Scientist: A proline sits in a loop at the middle of this site on a bacterial BrnT family toxin, and the binder facing it is an antibody Fv.

The target sequence: MDFEWDIDKNRKNKKRHGVDFEFASKVFIDPNLLSRIDDRVDYGETREIALAMYLGVILSVVYTWRGDRIRIISARKATKYEQRRYYEGIFG

The starting design: VH: QVQLVQSGAEVKKPGASVKVSCKASGYTFTNYAMHWVRQAPGQGLEWVGWINPRYRIKFYAQKFRGRVTMTRDTSISTAYMELSRLRSDDTAVYYCARMLLVKPSLSLALDPWGRGTLVTVSS VL: QAVLTQPPSVSGAPGQRVTISCTGSSSNIGGGSSVHWYQQLPGTAPKLLIYENNKRPSGVPDRFSGSKSGTSASLAITGLQAEDEADYYCQSLDLDSDSVVFGGGTQLTVL

Here is the predicted structure of the unmutated complex.
Amino acid sequence: MDFEWDIDKNRKNKKRHGVDFEFASKVFIDPNLLSRIDDRVDYGETREIALAMYLGVILSVVYTWRGDRIRIISARKATKYEQRRYYEGIFG
Amino acid sequence: QVQLVQSGAEVKKPGASVKVSCKASGYTFTNYAMHWVRQAPGQGLEWVGWINPRYRIKFYAQKFRGRVTMTRDTSISTAYMELSRLRSDDTAVYYCARMLLVKPSLSLALDPWGRGTLVTVSS
Amino acid sequence: QAVLTQPPSVSGAPGQRVTISCTGSSSNIGGGSSVHWYQQLPGTAPKLLIYENNKRPSGVPDRFSGSKSGTSASLAITGLQAEDEADYYCQSLDLDSDSVVFGGGTQLTVL
């Protein structure tokens, strides 16, 4: 899987959330990854939210497809509510 | 009973492409990742990549990037691996294998395996 | 050039114990990735033997066991039987390359 991102957005995301996009890209190897369309706002493109784990840390990652590449838009640690959804999605 | 049934043996010339199919039964196809692993004659196992059949998410081994495409048809519970620009050293048995779901670890254990599809590349 | 290193061959007499090592690195086994083991009988597809370091699937006898420590893993076979003559592969996830990696395989001969 190929990844891309805006360098300035990555820097801001690391300051705001403590997560850089290279680390965030690693959650996509998680076979238990959950993804849904992010329809909270019309972004002018289809955005998705991945809920996935890497090295015991569950992240919420906003991304979009650029051909066969994944463009990472934002990333943060999952809330306790989101962590519960992650585990519940695996149980079914 | 969980089964993976693969397409038949293929003989190809260098420069051609091959598309191998893997039909799953006995489980919910979209709940489990599908891996492709090859084994050249007399050699060990070599991972080609995997596809999440529910989402577009795919991982290819670096060696095969640009030459391999993994797809699926969820309506017939079938995964596909296509390898292009074939070379003689692509001669191998190509296996599909289902990934186990094990929480919460990154368990990429493979069970079951298909019986394999022999692809022979010769002039 | 397997990422995980296994001995090319091991042998033992019926009833004996043998072990097969699997040595990785900090980017895979040493980074916390689980180790899985496969048995491949001649002319057949691999079969899952041990998963998550030390768990046996249903139908695998308890004379097969696995362990992991540091950057290495080990498969142990006790009460060796002629039917155990096969190739054995370890597998893990390499976190640097996001790739499934296998050992080079070990040919077990039962004398």
């Amino acid at each position: 899987m190929d990844f891309e991102w805006d360098i300035d957005k990555n820097r801001k995301n690391k300051k705001r959330h403590g997560v850089d996009f290279e680390f965030a890209s690693k959650v996509f190897i998680d076979p238990n990854l959950l993804s849904r369309i992010d329809d909270r706002v019309d972004y002018g493109e289809t955005r998705e939210i991945a809920l996935a784990m890497y090295l015991g840390v569950i992240l919420s990652v906003v991304y979009t497809w650029r051909g066969d590449r994944i463009r990472i838009i934002s990333a943060r640690k999952a809330t306790k509510y989101e962590q519960r959804r992650y585990y519940e999605g695996i149980f079914g | 009973q969980v089964q993976l049934v693969q397409s038949g043996a293929e003989v190809k010339k260098p420069g051609a492409s091959v598309k191998v199919s893997c039909k799953a039964s006995g489980y919910t196809f979209t709940n489990y990742a599908m891996h492709w692993v090859r084994q050249a004659p007399g050699q060990g196992l070599e991972w080609v990549g995997w596809i999440n059949p529910r989402y577009r998410i795919k991982f290819y081994a670096q060696k095969f990037r640009g030459r391999v495409t993994m797809t699926r048809d969820t309506s017939i519970s079938t995964a596909y691996m296509e390898l292009s620009r074939l070379r003689s050293d692509d001669t191998a048995v190509y296996y599909c294998a289902r990934m186990l779901l094990v929480k919460p670890s990154l368990s990429l254990a493979l069970d079951p395996w298909g019986r394999g599809t022999l692809v022979t590349v010769s002039s | 050039q397997a990422v995980l290193t296994q001995p090319p061959s091991v042998s033992g007499a019926p009833g004996q114990r043998v072990t097969i090592s699997c040595t990785g690195s900090s980017s895979n086994i040493g980074g916390g990735s689980s180790v899985h083991w496969y048995q491949q009988l001649p002319g057949t597809a691999p079969k899952l033997l041990i998963y998550e370091n030390n768990k046996r699937p249903s139908g695998v006898p308890d004379r097969f066991s696995g362990s992991k420590s540091g950057t290495s893993a080990s498969l142990a076979i006790t009460g060796l039987q002629a039917e155990d003559e096969a190739d054995y592969y370890c597998q893990s996830l390499d976190l640097d390359s996001d790739s499934v990696v296998f050992g080079g395989g070990t040919q077990l001969t039962v004398l």

How are mutations judged?

Colleague: Every structure is generated by a model, and every effect on binding is predicted from those structures, not measured. Each variant is compared with its parent, the best design so far. Numbering is sequential along each chain.

Scientist: What happens with arginine in place of heavy Lys103, in CDR-H3?

Colleague: It ranks about level, so the parent stays. Lysine rests against target Phe91, whereas arginine lies against target Asn32 and hydrogen-bonds to the backbones of Asn32 and Tyr86. The exchange appears to be an even one.

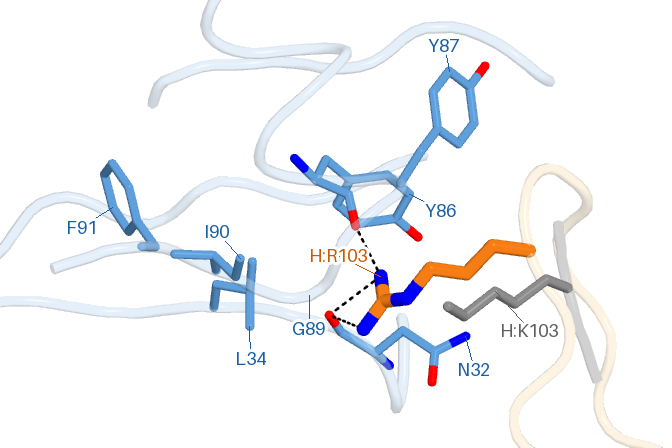
Arginine (orange) in place of heavy Lys103 (gray), with target residues including Asn32, Tyr86 and Phe91 in blue. Here and below, any dashes link polar atoms that lie close in one sampled model; a bond that most other predictions lack is treated as absent in the text.

Scientist: And glutamine in place of light Asp98, in CDR-L3?

Colleague: The ranking hardly moves, and the parent is kept. Glutamine preserves contact with target Ile29 but gives up the salt bridge to target Lys26. That charge pair seems dispensable, though shifts in heavy-chain contacts may compensate.

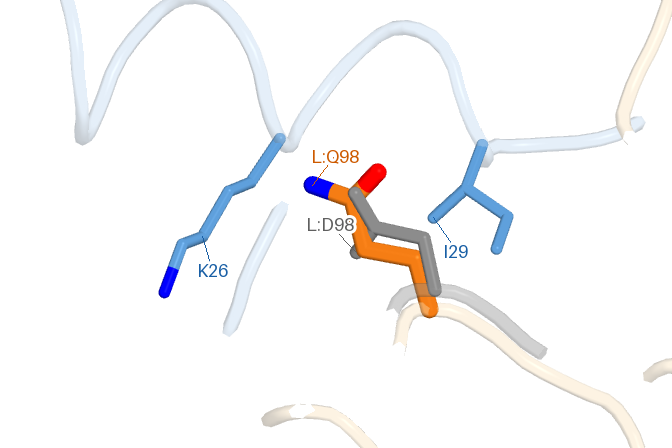
Glutamine in place of light Asp98, with target Lys26 and Ile29.

Scientist: What about glutamine in place of heavy Ala33, in CDR-H1?

Colleague: The modelled interface improves, making this the new parent. Alanine has no consistent contact, while glutamine reaches target Pro31, that loop proline. The longer side chain probably fills unused space beside the ring.

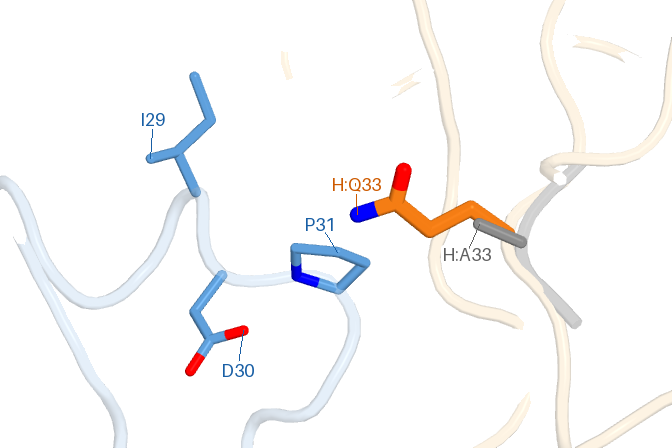
Glutamine in place of heavy Ala33, with target Ile29, Asp30 and Pro31.

Scientist: Suppose there is leucine in place of heavy Tyr55, in CDR-H2, and tryptophan in place of light Leu95, in CDR-L3?

Colleague: That ranks far lower and is dropped. In the parent, Tyr55 lies along target Leu33, Leu34 and Ser35 and hydrogen-bonds to the Ser35 backbone. Light Leu95 touches target Tyr54 and makes a backbone hydrogen bond to target Lys26. The variant cannot be placed reliably on the target, so its contacts are unknown and neither mutation can be singled out.

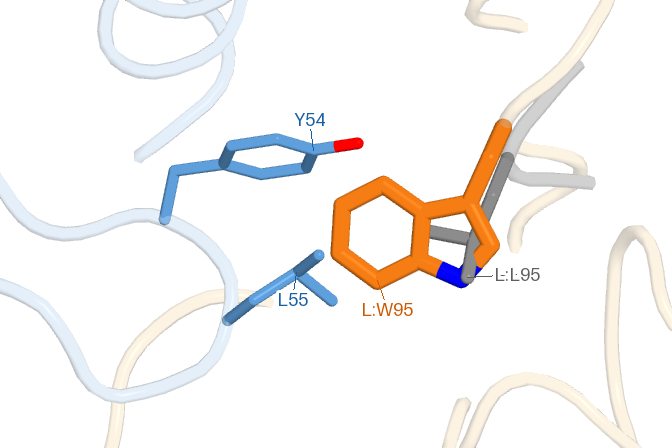
Tryptophan in place of light Leu95, with target Tyr54 and Leu55.

Scientist: How about leucine in place of heavy Met99, in CDR-H3, with serine in place of light Asp98?

Colleague: The pair is computed to be favorable, and both carry forward. Leucine meets target Pro31, as methionine does. Serine stays against target Ile29 and replaces the salt bridge to target Lys26 with a hydrogen bond. The light Asp96 backbone also bonds to that lysine, while heavy Pro104 loses target Tyr87. A better fit at either the proline or the lysine could explain the gain.

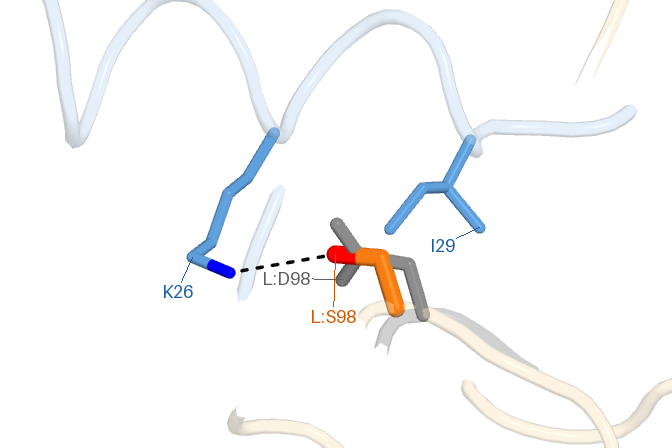
Serine in place of light Asp98, with target Lys26 and Ile29.

Scientist: What comes of aspartate in place of heavy Trp50, in CDR-H2, with glutamate in place of light Ser98?

Colleague: The modelled interface deteriorates, so neither is kept. Tryptophan covers target Ile29, but aspartate finds no lasting partner. Glutamate touches Ile29 without bonding to target Lys26, and heavy Gln33 loses a hydrogen bond to the Ile29 backbone. Trading an aromatic ring for a charge beside a hydrophobic residue is plausibly costly, although the two effects are not separated.

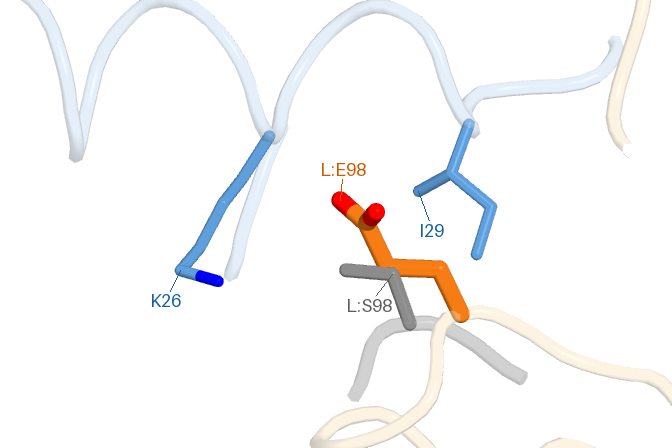
Glutamate in place of light Ser98, with target Lys26 and Ile29.

Scientist: And isoleucine in place of heavy Pro104, in CDR-H3, with leucine in place of light Ser98?

Colleague: This variant ranks lower, and the parent stands. Isoleucine keeps target Met53 and exchanges Tyr86 for Tyr87. Leucine touches target Lys26, Ile29 and Tyr54, but the hydrogen bonds to Lys26 from light positions 95, 96 and 98 disappear. Added nonpolar contact may not repay depriving the lysine of polar partners, and removing proline could also loosen the heavy loop.

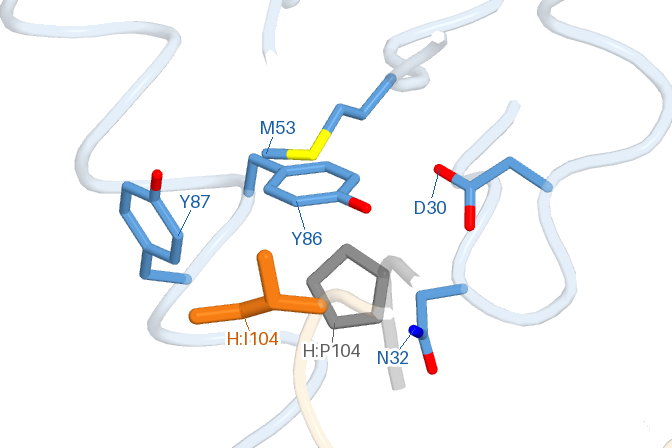
Isoleucine in place of heavy Pro104, with target residues including Met53, Tyr86 and Tyr87.

Scientist: What does glutamine in place of heavy Arg56 do in CDR-H2?

Colleague: It is computed to be strongly unfavorable, so arginine stays. Arginine only grazes target Met1 and Trp65, glutamine still grazes Trp65, and CDR-H3 even gains contacts. The contacts do not explain so large a drop.

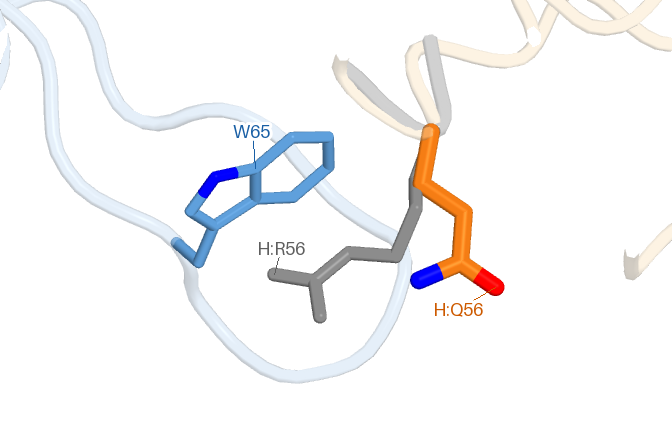
Glutamine in place of heavy Arg56, with target Trp65.

Scientist: How does glutamate in place of light Leu95 fare?

Colleague: It ranks far below the parent and is discarded. Leucine's backbone bonds to target Lys26, whereas glutamate merely brushes target Lys26 and Leu55. The light Asp96 bond to Lys26 goes too, as does the backbone pairing of heavy Lys58 with target Met1. Leucine may help seat the loop in a way that a charge complementary to lysine cannot.

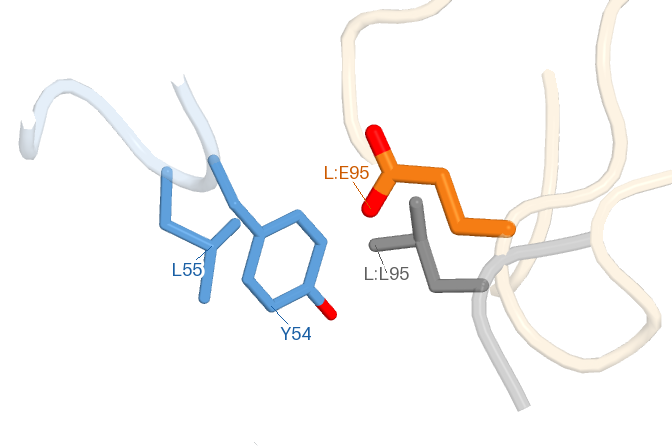
Glutamate in place of light Leu95, with target Tyr54 and Leu55.

Scientist: And tyrosine in place of heavy Leu108, in CDR-H3?

Colleague: That ranks higher and becomes the parent. Tyrosine retains leucine's contact with target Pro31 and adds a hydrogen bond to the target Ile29 backbone. Heavy Leu101, Lys103 and Pro104 gain contacts with target Pro31, Asn32 and Tyr87, respectively. Aromatic rings stack well against proline, and the gains apparently outweigh hydrogen bonds lost from heavy Gln33 and light Asp96 and Ser98.

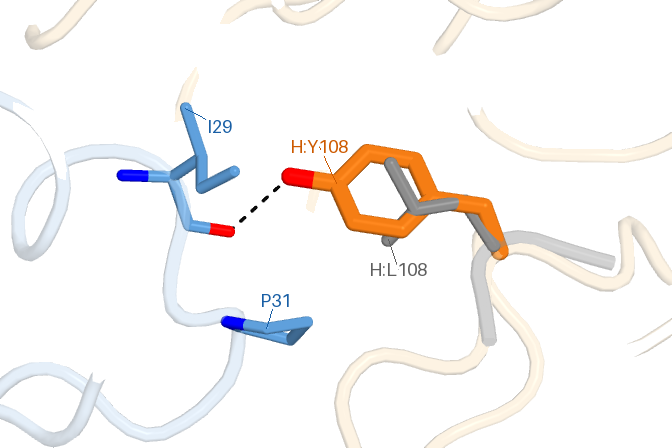
Tyrosine in place of heavy Leu108, with target Ile29 and Pro31.

Scientist: In the same loop, what about asparagine in place of heavy Leu106?

Colleague: The modelled interface deteriorates, and leucine is retained. It nestles against target Ile29 and Tyr54, while asparagine only skims target Leu55. A polar amide probably suits this hydrophobic patch poorly.

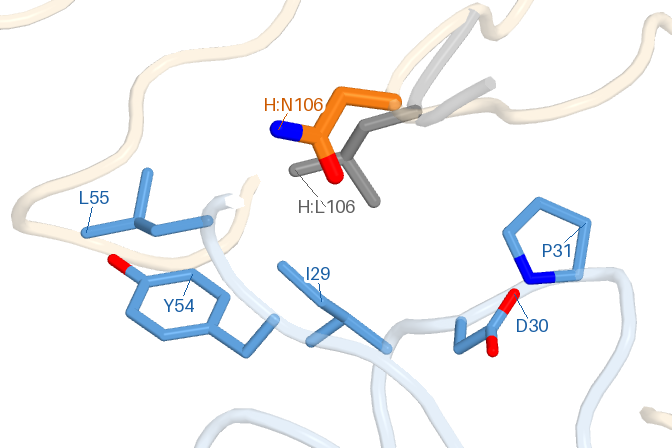
Asparagine in place of heavy Leu106, with target residues including Ile29, Tyr54 and Leu55.

Scientist: What follows from leucine in place of heavy Val102, in CDR-H3, with glutamine in place of light Leu93, in CDR-L3?

Colleague: The variant ranks much lower, leaving the parent unchanged. Heavy position 102 loses a faint contact with target Asn32, and light position 93 remains at the fringe of target Ile29. Farther off, heavy Lys58 loses its bond to target Met1, and heavy Phe59 loses target Phe3 and Phe28. Either mutation might alter how the antibody sits.

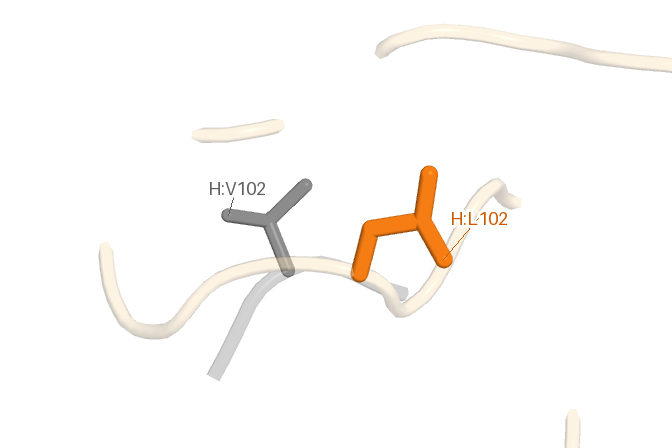
Leucine in place of heavy Val102, with the parent laid onto the variant's pose.

Scientist: And proline in place of heavy Tyr55?

Colleague: The modelled interface deteriorates sharply, so tyrosine stays. Proline still touches target Leu33 and Ser35, but loses Leu34 and the hydrogen bond to the Ser35 backbone. It lacks tyrosine's reach and cannot donate a hydrogen bond, which likely matters along this strand.

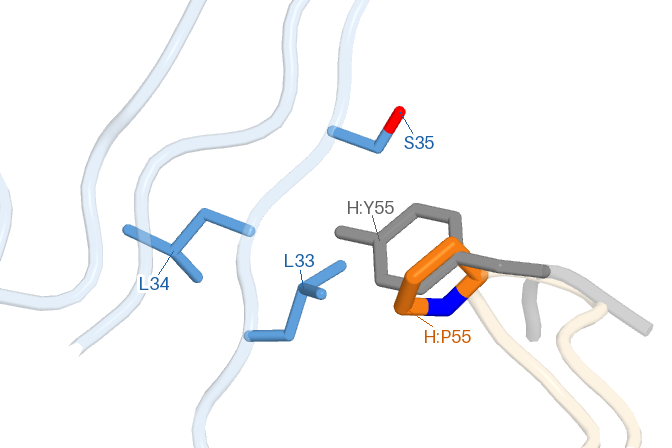
Proline in place of heavy Tyr55, with target Leu33, Leu34 and Ser35.

Scientist: How about valine in place of heavy Leu101, in CDR-H3, with arginine in place of light Gly32, in CDR-L1?

Colleague: Together they are computed to be about neutral, and neither is adopted. Leucine contacts target Pro31 and Asn32, while the shorter valine scarcely reaches Asn32. Arginine, unlike glycine, meets target Leu55 and bonds to its backbone. A loss and a gain may cancel, or both may matter little.

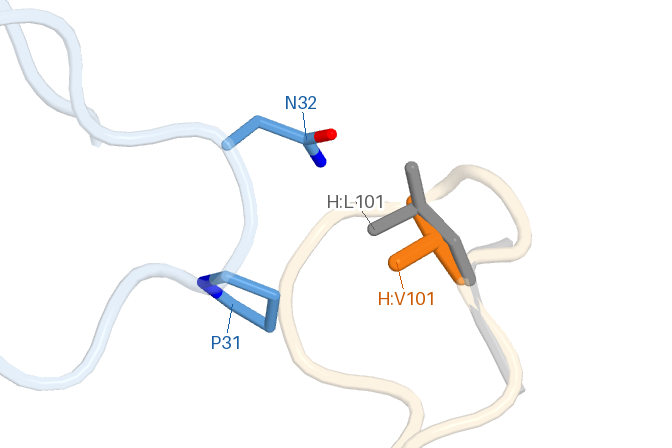
Valine in place of heavy Leu101, with target Pro31 and Asn32.

Scientist: What happens with tryptophan in place of light Asp96, in CDR-L3?

Colleague: The ranking is essentially unchanged, so the parent remains. A glancing contact with target Lys26 becomes a backbone hydrogen bond, and light Ser98 regains its bond to that lysine. The large ring itself finds no evident packing partner.

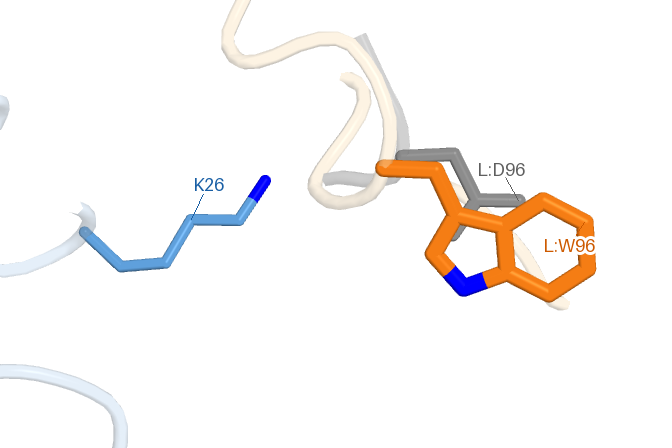
Tryptophan in place of light Asp96, with target Lys26.

Scientist: Which design is best overall?

Colleague: The one carrying heavy Gln33, Leu99 and Tyr108 with light Ser98. It ranks far higher than the start, and its interface is predicted with confidence.

Its sequence: VH: QVQLVQSGAEVKKPGASVKVSCKASGYTFTNYQMHWVRQAPGQGLEWVGWINPRYRIKFYAQKFRGRVTMTRDTSISTAYMELSRLRSDDTAVYYCARLLLVKPSLSYALDPWGRGTLVTVSS VL: QAVLTQPPSVSGAPGQRVTISCTGSSSNIGGGSSVHWYQQLPGTAPKLLIYENNKRPSGVPDRFSGSKSGTSASLAITGLQAEDEADYYCQSLDLDSSSVVFGGGTQLTVL

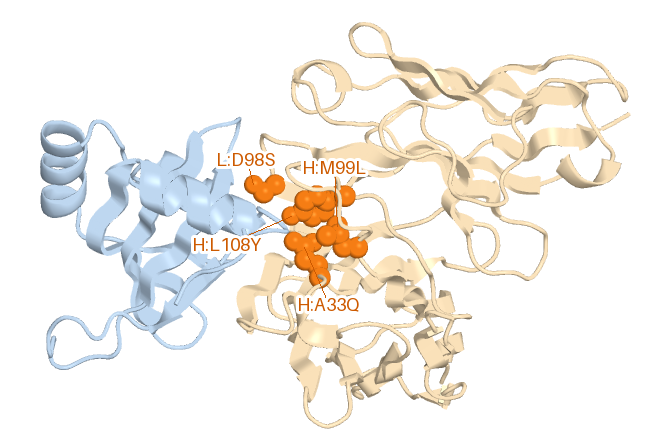
The final complex, with the target pale blue, the binder pale orange and side chains that differ from the start as orange spheres.

Scientist: So what does this target want from a binder?

Colleague: The predictions favor surrounding target Pro31 and Ile29. Heavy Gln33 supplies reach, heavy Tyr108 combines a ring with a backbone-binding hydroxyl, and heavy Trp50, Leu99, Leu101 and Leu106 provide nonpolar surface. Along target Leu33 to Ser35, they favor the aromatic hydrogen-bond donor heavy Tyr55. Near the target's amino terminus, the best model has hydrophobic heavy Ile57 and Phe59, backbone pairing from heavy Lys58, and a salt bridge from heavy Arg65 to target Asp2.

Beside target Lys26, the predictions favor keeping light Leu95 and accept a neutral polar residue at light position 98, with no salt bridge required. They argue against asparagine at heavy 106, glutamate at light 95 and proline at heavy 55. They also warn against judging by contacts alone: extra hydrogen bonds need not raise the ranking, and replacing a residue as lightly engaged as heavy Arg56 can lower it greatly.